Client: The target is the C-terminal domain of a RapZ protein from a Saprospiraceae bacterium, and the binder is a nanobody. Both chains are numbered sequentially from the first residue shown.
Target sequence: MSDTGLKILVRSFSYKKRTLIDDTGHGIGFVFDMRAVDNPGRIEHMKVLSGQTAEVKTYLEDKTKMPSFLEHVKGLIDITVTNFLERGFSNLTINFGCTGGQHRSVYAAEWMNGYLVATYGVEVELVHLEKETWVRE
Starting nanobody: QVQLAETGGGLVQPGGARTLSCAASESIGFIFAMGWYRQAPGKPRELVAEIVYKGYTDYGDSLKGRFTISRDNAANTVNLQMNNLAPEDTALYYCNALVDLGKEFEDYWGQGTQVTVSS

Predicted starting complex, target first:
């Protein structure tokens, strides 16, 4: 599957809960602030769901600016990944943040993971940094 | 307002199957998602299954494979097929609809239908 030397770390996080650290030694990488996208967590029904669930994903896709935001992110990422593959770089980190680290950033990170694997066939590690503290009740 | 009419509850033997159905009345908003929740005595209400208007589904933990949700958008109806039922599936099953009213989303609930799996 992955026959390149490039490994991409994709992370979701909360601006409220943490400051990012450089887990690879190759820099923090991209940090995308997803707080400009409408927050599903203000809807009581969705507050206890995550950006991995059908309802939250559908809301973000159909009722918010998430698709438009990610189209621009994709454009920046394509330039960088193409260059890193040509030059033989080994690491790239892409971070998505939102206030709670549960809905918008999680959706964006899942989307980016799927896109990178499908488009470039690179090794991707996906980490939802706040998963242990997601609201569940 | 949305009214939800559940059918299909009752007594069933262990290992048996049952289909629950829920019909939604005409809505003053857009039905974004429909689903089933259940509550056994002394336990909190829990998600069984839900389906968004685009057809994507989620299931409660360990229920996927035994339970299947489907919907008929033309009839505003959702069905829950329950297979290999066990006494721990005994509960009051509630239909839920999440409705987009334009400015806000609102939950509507049915009265519930009892499923009892004999021991």
């Amino acid at each position: 599957m992955s026959d390149t030397g490039l490994k991409i770390l994709v992370r979701s996080f909360s601006y409220k809960k943490r400051t990012l650290i450089d887990d690879t030694g190759h820099g923090i990488g991209f940090v995308f602030d997803m707080r400009a996208v409408d927050n599903p967590g203000r809807i009581e029904h969705m507050k206890v769901l995550s950006g991995q669930t059908a309802e939250v994903k559908t809301y973000l896709e159909d009722k918010t600016k998430m698709p438009s935001f990610l189209e621009h992110v994709k454009g920046l990422i394509d330039i960088t990944v193409t260059n890193f593959l040509e030059r033989g770089f080994s690491n790239l980190t892409i971070n998505f943040g939102c206030t709670g680290g549960q809905h918008r950033s999680v959706y964006a990170a899942e989307w980016m993971n799927g896109y990178l694997v499908a488009t470039y066939g690179v090794e991707v590690e996906l980490v939802h940094l706040e998963k242990e503290t997601w609201v569940r009740e | 307002q949305v009214q939800l009419a559940e059918t299909g509850g009752g007594l069933v033997q262990p290992g048996g199957a049952r289909t629950l159905s829920c019909a939604a009345s005409e809505s003053i908003g857009f039905i974004f998602a429909m689903g089933w929740y259940r509550q056994a005595p002394g336990k909190p209400r829990e998600l069984v299954a839900e389906i968004v208007y685009k057809g994507y589904t989620d299931y409660g933990d360990s229920l996927k494979g035994r339970f299947t949700i489907s919907r008929d958008n033309a009839a505003n109806t959702v069905n829950l097929q329950m297979n290999n039922l066990a006494p721990e599936d005994t509960a009051l099953y509630y239909c839920n609809a999440l409705v987009d009213l334009g400015k806000e989303f609102e939950d509507y609930w049915g009265q519930g239908t009892q499923v009892t799996v004999s021991s």
Where does the nanobody sit?

Consultant: On a surface built mostly from two helical stretches of the target. One carries His45 and Met46, with Ile43 in the loop just before it. The other runs from Ala54 to Lys63, with Thr53 leading in. The site mixes a greasy patch (Ile43, Met46, Tyr59) with charged residues: Glu55, Glu61 and Asp62 are acidic, Lys57 and Lys63 basic. Everything here, structures and outcomes alike, is computed; nothing has been tested at the bench.

Client: The first round is L98I. What does Leu98 do beforehand?

Consultant: It sits in CDR3 and lies against the target's His45. The mutation is predicted to be tolerated, with no real change, so the starting design remains the running best. Ile98 still covers His45, probably because the two side chains are similar in size and equally greasy.

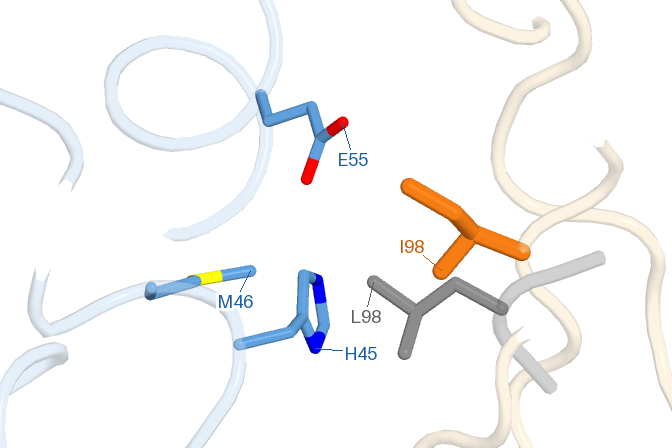
Close-up of L98I near the target's His45, Met46 and Glu55, with the old side chain in gray, the new one in orange and target residues in blue. In every panel, a dashed line is a polar contact in that particular model; the discussion ignores those that don't recur across predictions.

Client: Next, V52L+Y53Q+D58I, all in CDR2. Val52 rests on the target's Ala54, Glu55 and Thr58. Tyr53 touches Thr58 and hydrogen-bonds to Asp62. Asp58 contacts Thr53 and Ala54 and hydrogen-bonds to the backbone of Ala54.

Consultant: The triple mutant is predicted to bind far worse, and the running best stands. The model finds no binding arrangement it trusts, so there are no new contacts to read. One plausible factor is that isoleucine cannot make Asp58's hydrogen bond, but the three mutations are not separated.

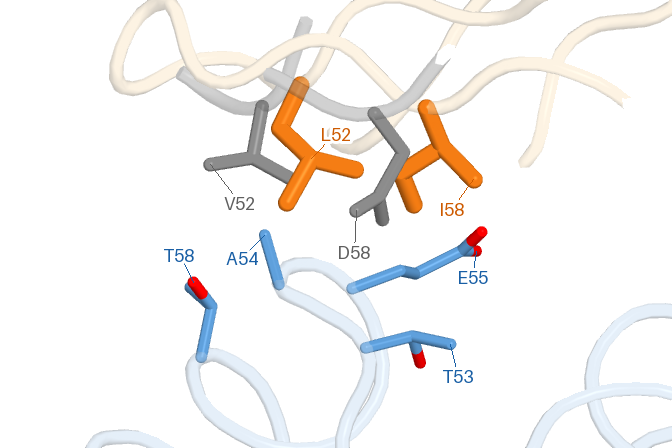
Close-up of V52L and D58I near the target's Thr53, Ala54, Glu55 and Thr58.

Client: Then F30L+V52T, again on the starting design. Phe30, in CDR1, has no steady contact with the target, and Val52 is as before.

Consultant: This pair outperforms its parent in silico and becomes the running best. Thr52 still rests on Ala54 and Thr58, and adds a hydrogen bond to Thr58. Leu30 only grazes Lys63. Nearby, the binder's Tyr56 now reaches Lys57, Thr58 and Glu61. Threonine's hydroxyl probably suits the polar Thr58, though the round cannot say which mutation matters more.

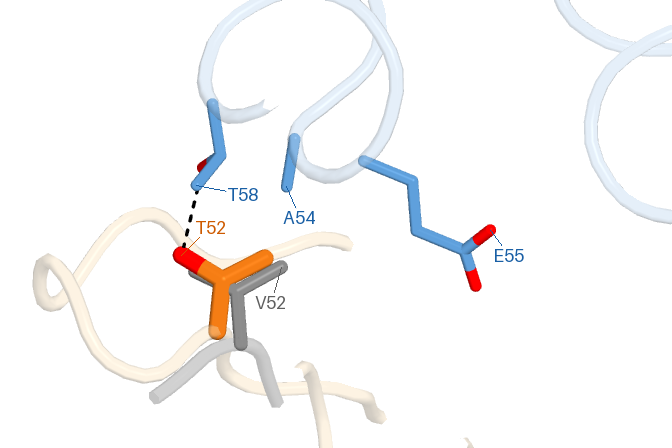
Close-up of V52T near the target's Ala54, Glu55 and Thr58.

Client: On that new design, L30V+Y56R+L98F. What is at stake?

Consultant: Leu30 has only its graze of Lys63. Tyr56 lies across the target's Ala54, Lys57, Thr58 and Glu61, with a hydrogen bond to Glu61. Leu98 touches His45 and Glu55. The combination is predicted to be severely damaging, so it is dropped. Arg56 forms a salt bridge with Glu61 but loses Thr58, while Phe98 covers Ile43, His45 and Met46. Perhaps the new charge pair does not repay the lost aromatic contact, but the mutations came together.

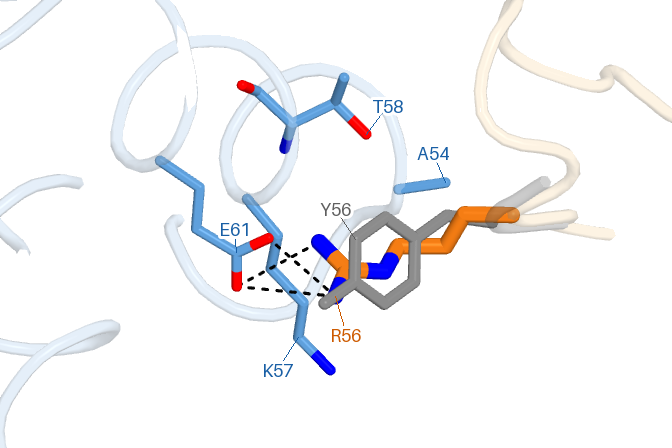
Close-up of Y56R near the target's Ala54, Lys57, Thr58 and Glu61.

Client: The same three positions again, from the same parent: L30Y+Y56I+L98P?

Consultant: This too is expected to be a much weaker binder, and the running best is unchanged. No reliable placement emerges, so the new contacts are unknown. Isoleucine cannot hydrogen-bond to Glu61 as Tyr56 does, which may contribute; the blame cannot be divided.

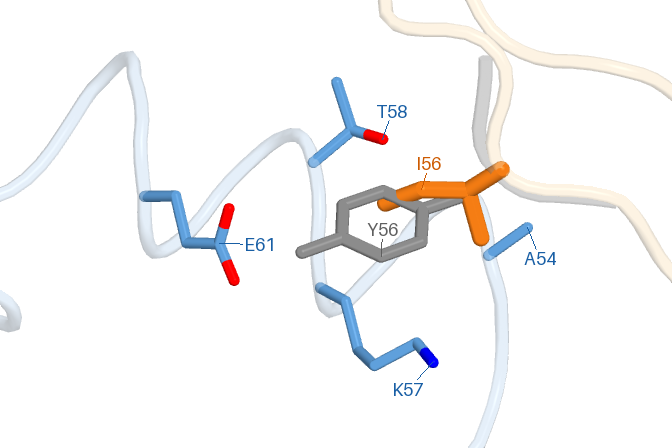
Close-up of Y56I, laid onto the earlier design's pose, near the target's Ala54, Lys57, Thr58 and Glu61.

Client: Now D58S+F105Y. Asp58 still holds the backbone of Ala54 and touches Thr53. Phe105, in CDR3, covers the target's Ile43, Met46 and Tyr59.

Consultant: The pair underperforms by a wide margin in silico and is not kept. Ser58 retains the hydrogen bond to Ala54's backbone but loses the surrounding contact, and Tyr105 no longer reaches Met46. The likely cost is lost packing, from either mutation or both.

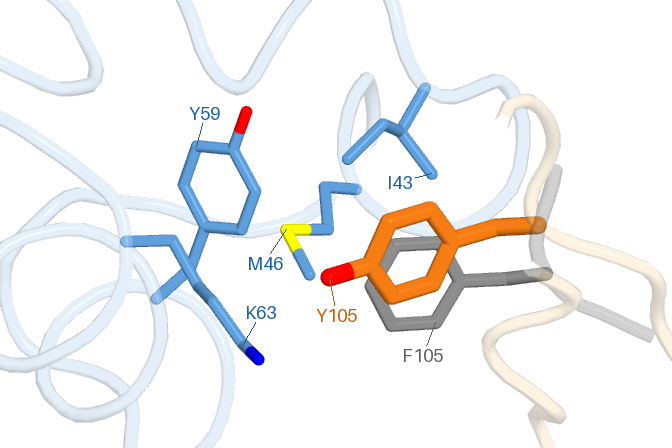
Close-up of F105Y near the target's Ile43, Met46, Tyr59 and Lys63.

Client: F32S+T52S+Y53R follows. Phe32, in CDR1, spans Met46, Glu55, Thr58 and Tyr59. Thr52 and Tyr53 have the contacts we've covered, with Tyr53 also resting on Asp62.

Consultant: The prediction is far poorer binding, and the running best holds. The model cannot settle on a credible complex. Serine is much too small to fill Phe32's place, which is a reasonable suspicion rather than an isolated cause.

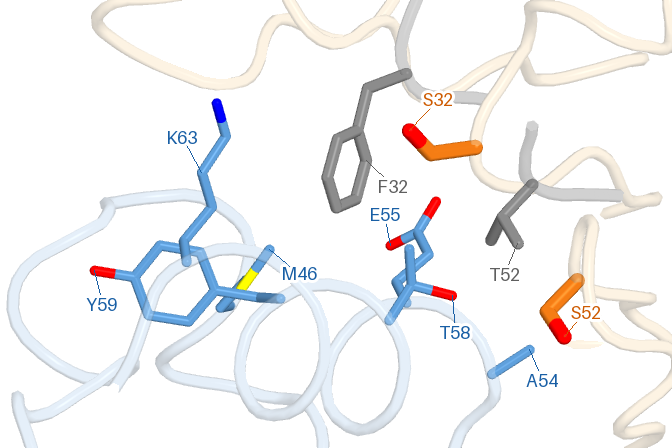
Close-up of F32S and T52S near the target's Met46, Ala54, Glu55, Thr58, Tyr59 and Lys63.

Client: A single mutation next: D100F. Asp100, in CDR3, forms a salt bridge with the target's Lys63.

Consultant: It is predicted to be highly damaging, so Asp100 stays. No dependable pose is left to inspect. Because nothing else changes, the effect belongs to this position, and the likely reason is that phenylalanine has no charge to pair with Lys63.

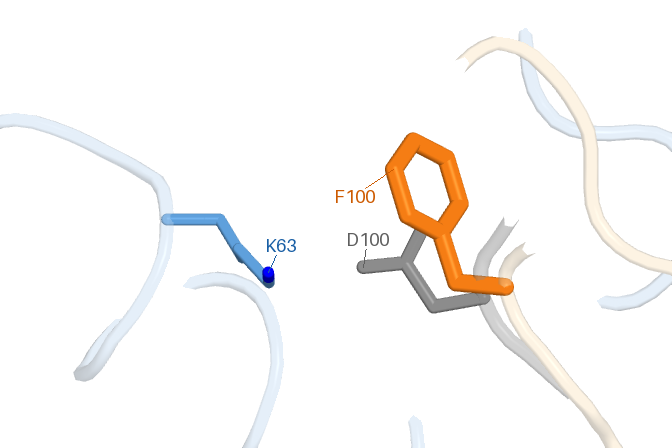
Close-up of D100F, laid onto the earlier design's pose, near the target's Lys63.

Client: What about L30W+L98A? Leu30 grazes Lys63; Leu98 lies on His45 and Glu55.

Consultant: This is a far poorer predicted binder, and it is set aside. Again the model gives no trustworthy placement. Alanine may be too small to cover His45, but the tryptophan arrived at the same time.

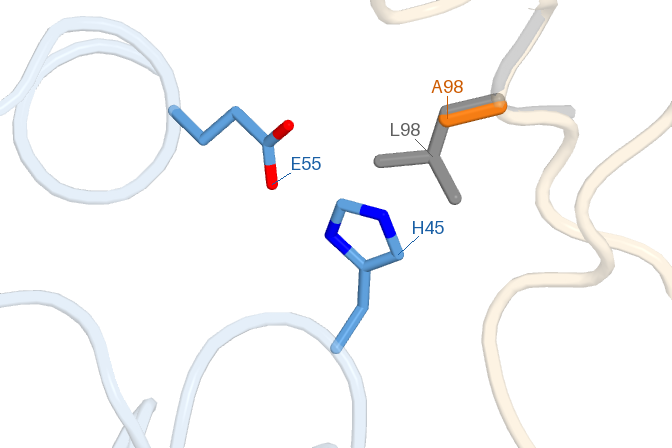
Close-up of L98A, laid onto the earlier design's pose, near the target's His45 and Glu55.

Client: T57S, then. Thr57, in CDR2, only brushes the target's Ala54.

Consultant: It is expected to be neutral, so the running best stays as it was. Ser57 brushes Ala54 in the same way, although Leu98 loses its touch on Glu55. Swapping one small hydroxyl side chain for another at the edge of the contact probably changes little.

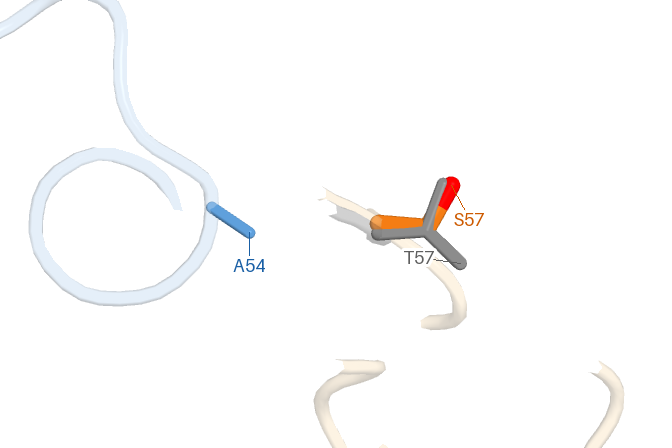
Close-up of T57S near the target's Ala54.

Client: K54H? Lys54, in CDR2, rests on Thr58 and Asp62 and forms salt bridges with both Glu61 and Asp62.

Consultant: The mutant is predicted to bind worse, plainly though not drastically, and lysine is kept. His54 still touches Thr58, Glu61 and Asp62 and hydrogen-bonds to Glu61, but the salt bridges are gone. Histidine is mostly uncharged at neutral pH, so it probably answers this acidic pair less well.

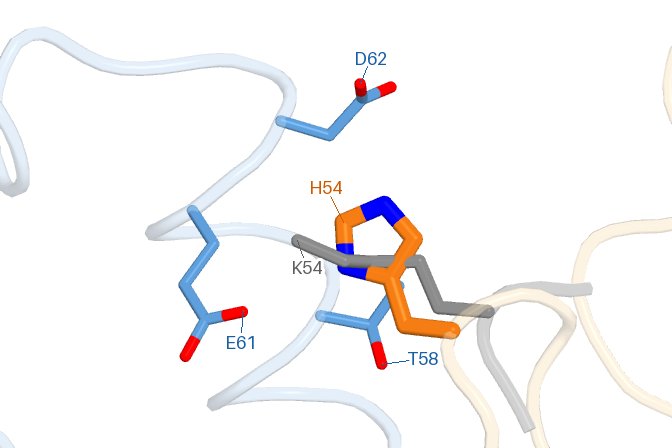
Close-up of K54H near the target's Thr58, Glu61 and Asp62.

Client: L98K+F105R puts two positive charges into CDR3. Leu98 covers His45 and Glu55; Phe105 covers Ile43, Met46 and Tyr59.

Consultant: It is predicted to be strongly damaging, and the running best remains. No convincing complex forms in the model. Charged side chains probably fit poorly where greasy ones were covering Ile43 and Met46, though the two mutations are not told apart.

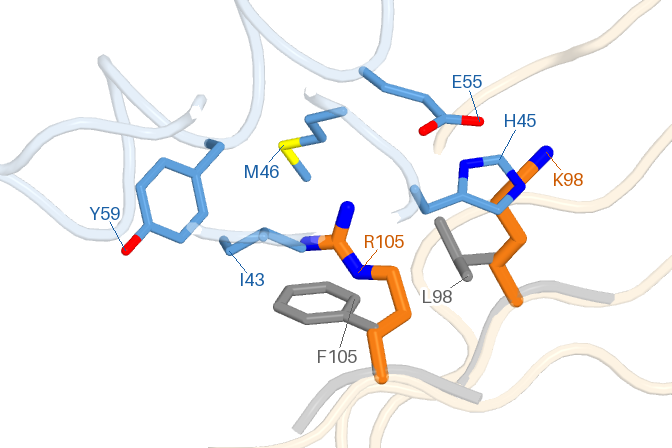
Close-up of L98K and F105R, laid onto the earlier design's pose, near the target's Ile43, His45, Met46, Glu55 and Tyr59.

Client: Y53T+K54T+D58Q changes three CDR2 residues at once: Tyr53 and Lys54, which face Thr58 and the acidic pair, and Asp58, which holds Ala54's backbone.

Consultant: This version is expected to be a far weaker binder and goes no further. The modelled interface is not reliable enough to describe. Losing Lys54's charge opposite Glu61 and Asp62 probably hurts, but the share of each mutation is unknown.

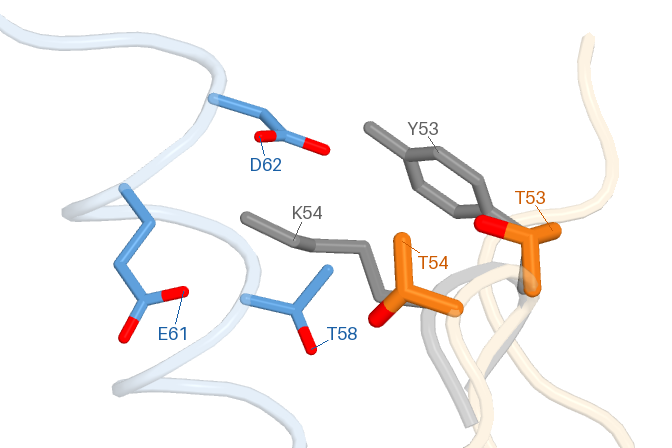
Close-up of Y53T and K54T near the target's Thr58, Glu61 and Asp62, laid onto the earlier design's pose.

Client: Y56S, on its own. Tyr56 still spans Ala54, Lys57, Thr58 and Glu61, with its hydrogen bond to Glu61.

Consultant: It falls far behind the running best in silico, so Tyr56 stays. Ser56 merely skims Ala54 and Thr58. With no other mutation present, the loss traces to this position, most likely because serine is too small to span the same surface.

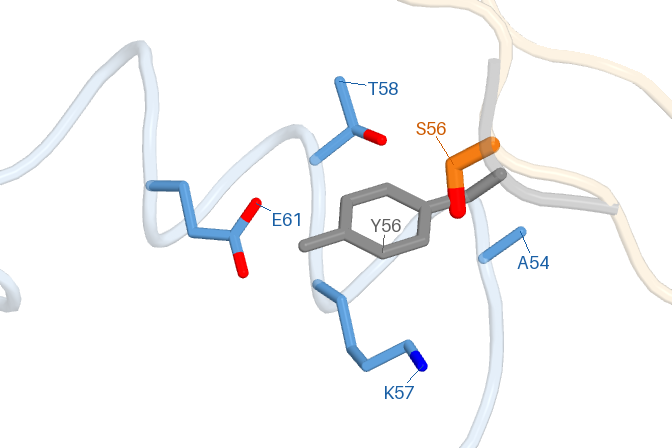
Close-up of Y56S near the target's Ala54, Lys57, Thr58 and Glu61.

Client: Now I28T+T57S+L98F. Ile28, in CDR1, has no steady contact, Thr57 brushes Ala54, and Leu98 lies on His45 and Glu55.

Consultant: The trio is predicted to be advantageous and becomes the running best. Thr28 still has no steady contact, Ser57 still brushes Ala54, and Phe98 covers the same two residues as leucine did. Elsewhere, Phe105 loses Met46, and the binder's Asp107 loses a hydrogen bond to His45. The contacts therefore don't explain the gain. Phenylalanine's larger aromatic surface may help, but I28T is not ruled out.

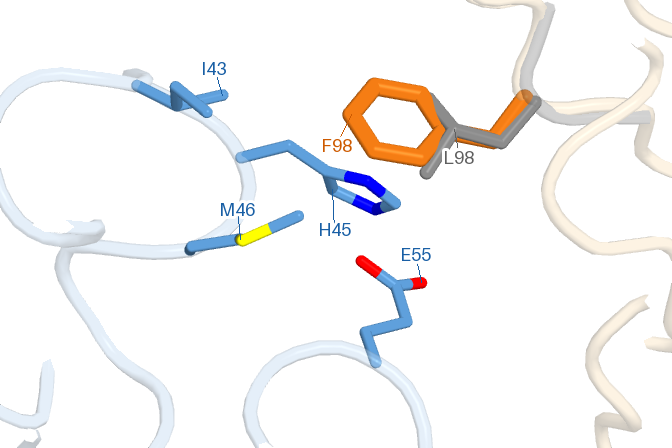
Close-up of L98F near the target's Ile43, His45, Met46 and Glu55.

Client: On that design, D107E. Asp107, in CDR3, now has only a marginal contact with His45.

Consultant: It is a better predicted binder and the new running best. Glu107 itself has no steady contact with the target. Around it, Ala33 meets Glu55, Lys54 rests on Glu61 and Phe105 reaches His45, while Phe98 leaves Glu55. The benefit belongs to this mutation, but its contacts don't show a direct cause.

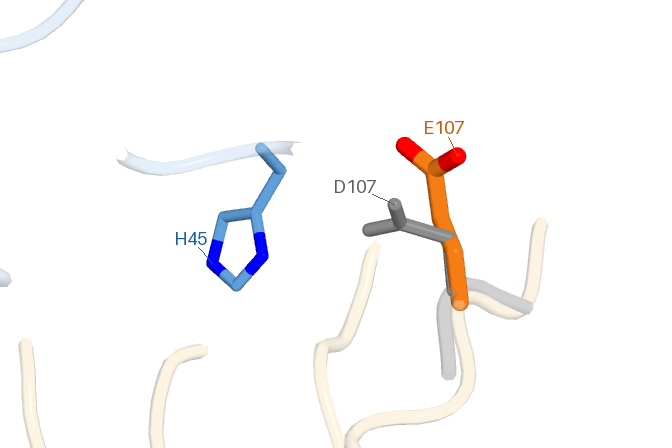
Close-up of D107E near the target's His45.

Client: L30F+F32Y+F105Y keeps everything aromatic. Leu30 grazes Lys63, Phe32 spans Met46, Glu55, Thr58 and Tyr59, and Phe105 covers Ile43, His45 and Met46.

Consultant: Even so, it is predicted to bind far worse and is rejected. Tyr32 keeps all four contacts and adds hydrogen bonds to the backbone of Glu55 and Tyr59. Tyr105 loses Met46, and Phe30 has no steady contact. Those small differences don't account for so large a drop.

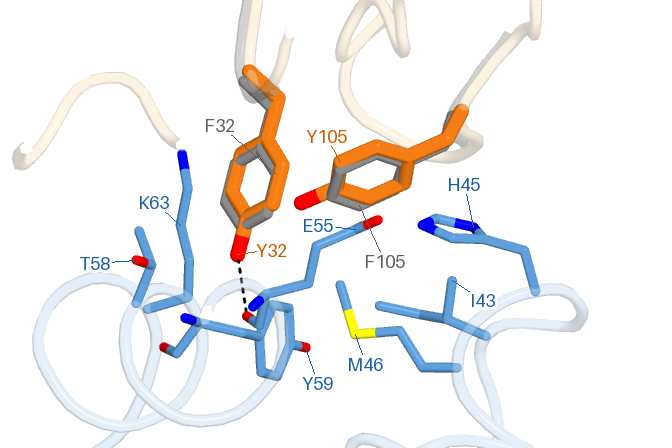
Close-up of F32Y and F105Y near the target's Ile43, His45, Met46, Glu55, Thr58, Tyr59 and Lys63.

Client: And F98S, where Phe98 lies on His45?

Consultant: The mutation is predicted to be very damaging, so Phe98 stays. Ser98 hydrogen-bonds to Glu55 but no longer covers His45. Phe32 also loses Met46, Tyr53 loses its packing on Asp62, and Lys54 loses its packing on Glu61. A small polar side chain probably cannot replace the ring's bulk.

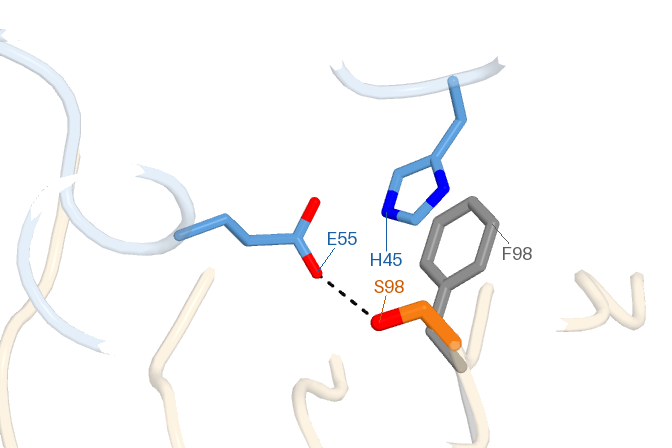
Close-up of F98S near the target's His45 and Glu55.

Client: So which design finishes best?

Consultant: The one from the D107E round. It carries I28T, F30L, V52T, T57S, L98F and D107E, and is predicted to bind far better than the starting nanobody.
Final nanobody: QVQLAETGGGLVQPGGARTLSCAASESTGLIFAMGWYRQAPGKPRELVAEITYKGYSDYGDSLKGRFTISRDNAANTVNLQMNNLAPEDTALYYCNAFVDLGKEFEEYWGQGTQVTVSS

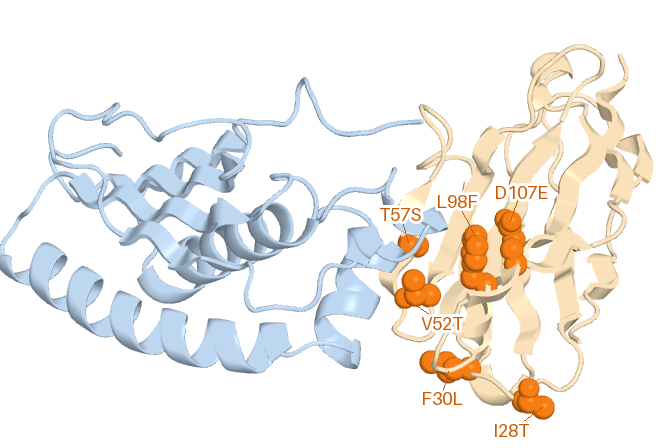
The whole final complex, with the target in pale blue, the nanobody in pale orange and the side chains that differ from the start as orange spheres.

Client: What does this target want from a binder?

Consultant: The predictions favor matching charge at the rim. Asp100 should stay acidic to pair with Lys63, since phenylalanine there is very damaging. Position 54 favors lysine, facing Glu61 and Asp62; histidine is a weaker substitute.

Position 56 wants tyrosine, large and able to hydrogen-bond to Glu61. Serine alone fails badly, and arginine and isoleucine fail in combinations. Position 98 wants a sizeable greasy side chain over His45. Leucine and isoleucine are equivalent, and phenylalanine appears in a winning combination but also in a losing one. Serine is clearly poor, while alanine, lysine and proline fail only in company.

Other lessons are less certain because the mutations came together. Keeping Phe32 and Phe105 over the greasy patch looks wise, as does keeping Tyr53 and Asp58, since every combination that alters any of them does much worse. Threonine at 52 arrives with a gain, whereas leucine and serine there appear only in failures. Position 57 accepts threonine or serine, and glutamate at 107 helps for reasons the contacts don't reveal.

Above all, avoid shrinking the side chains at 56 and 98, or removing the charges at 54 and 100.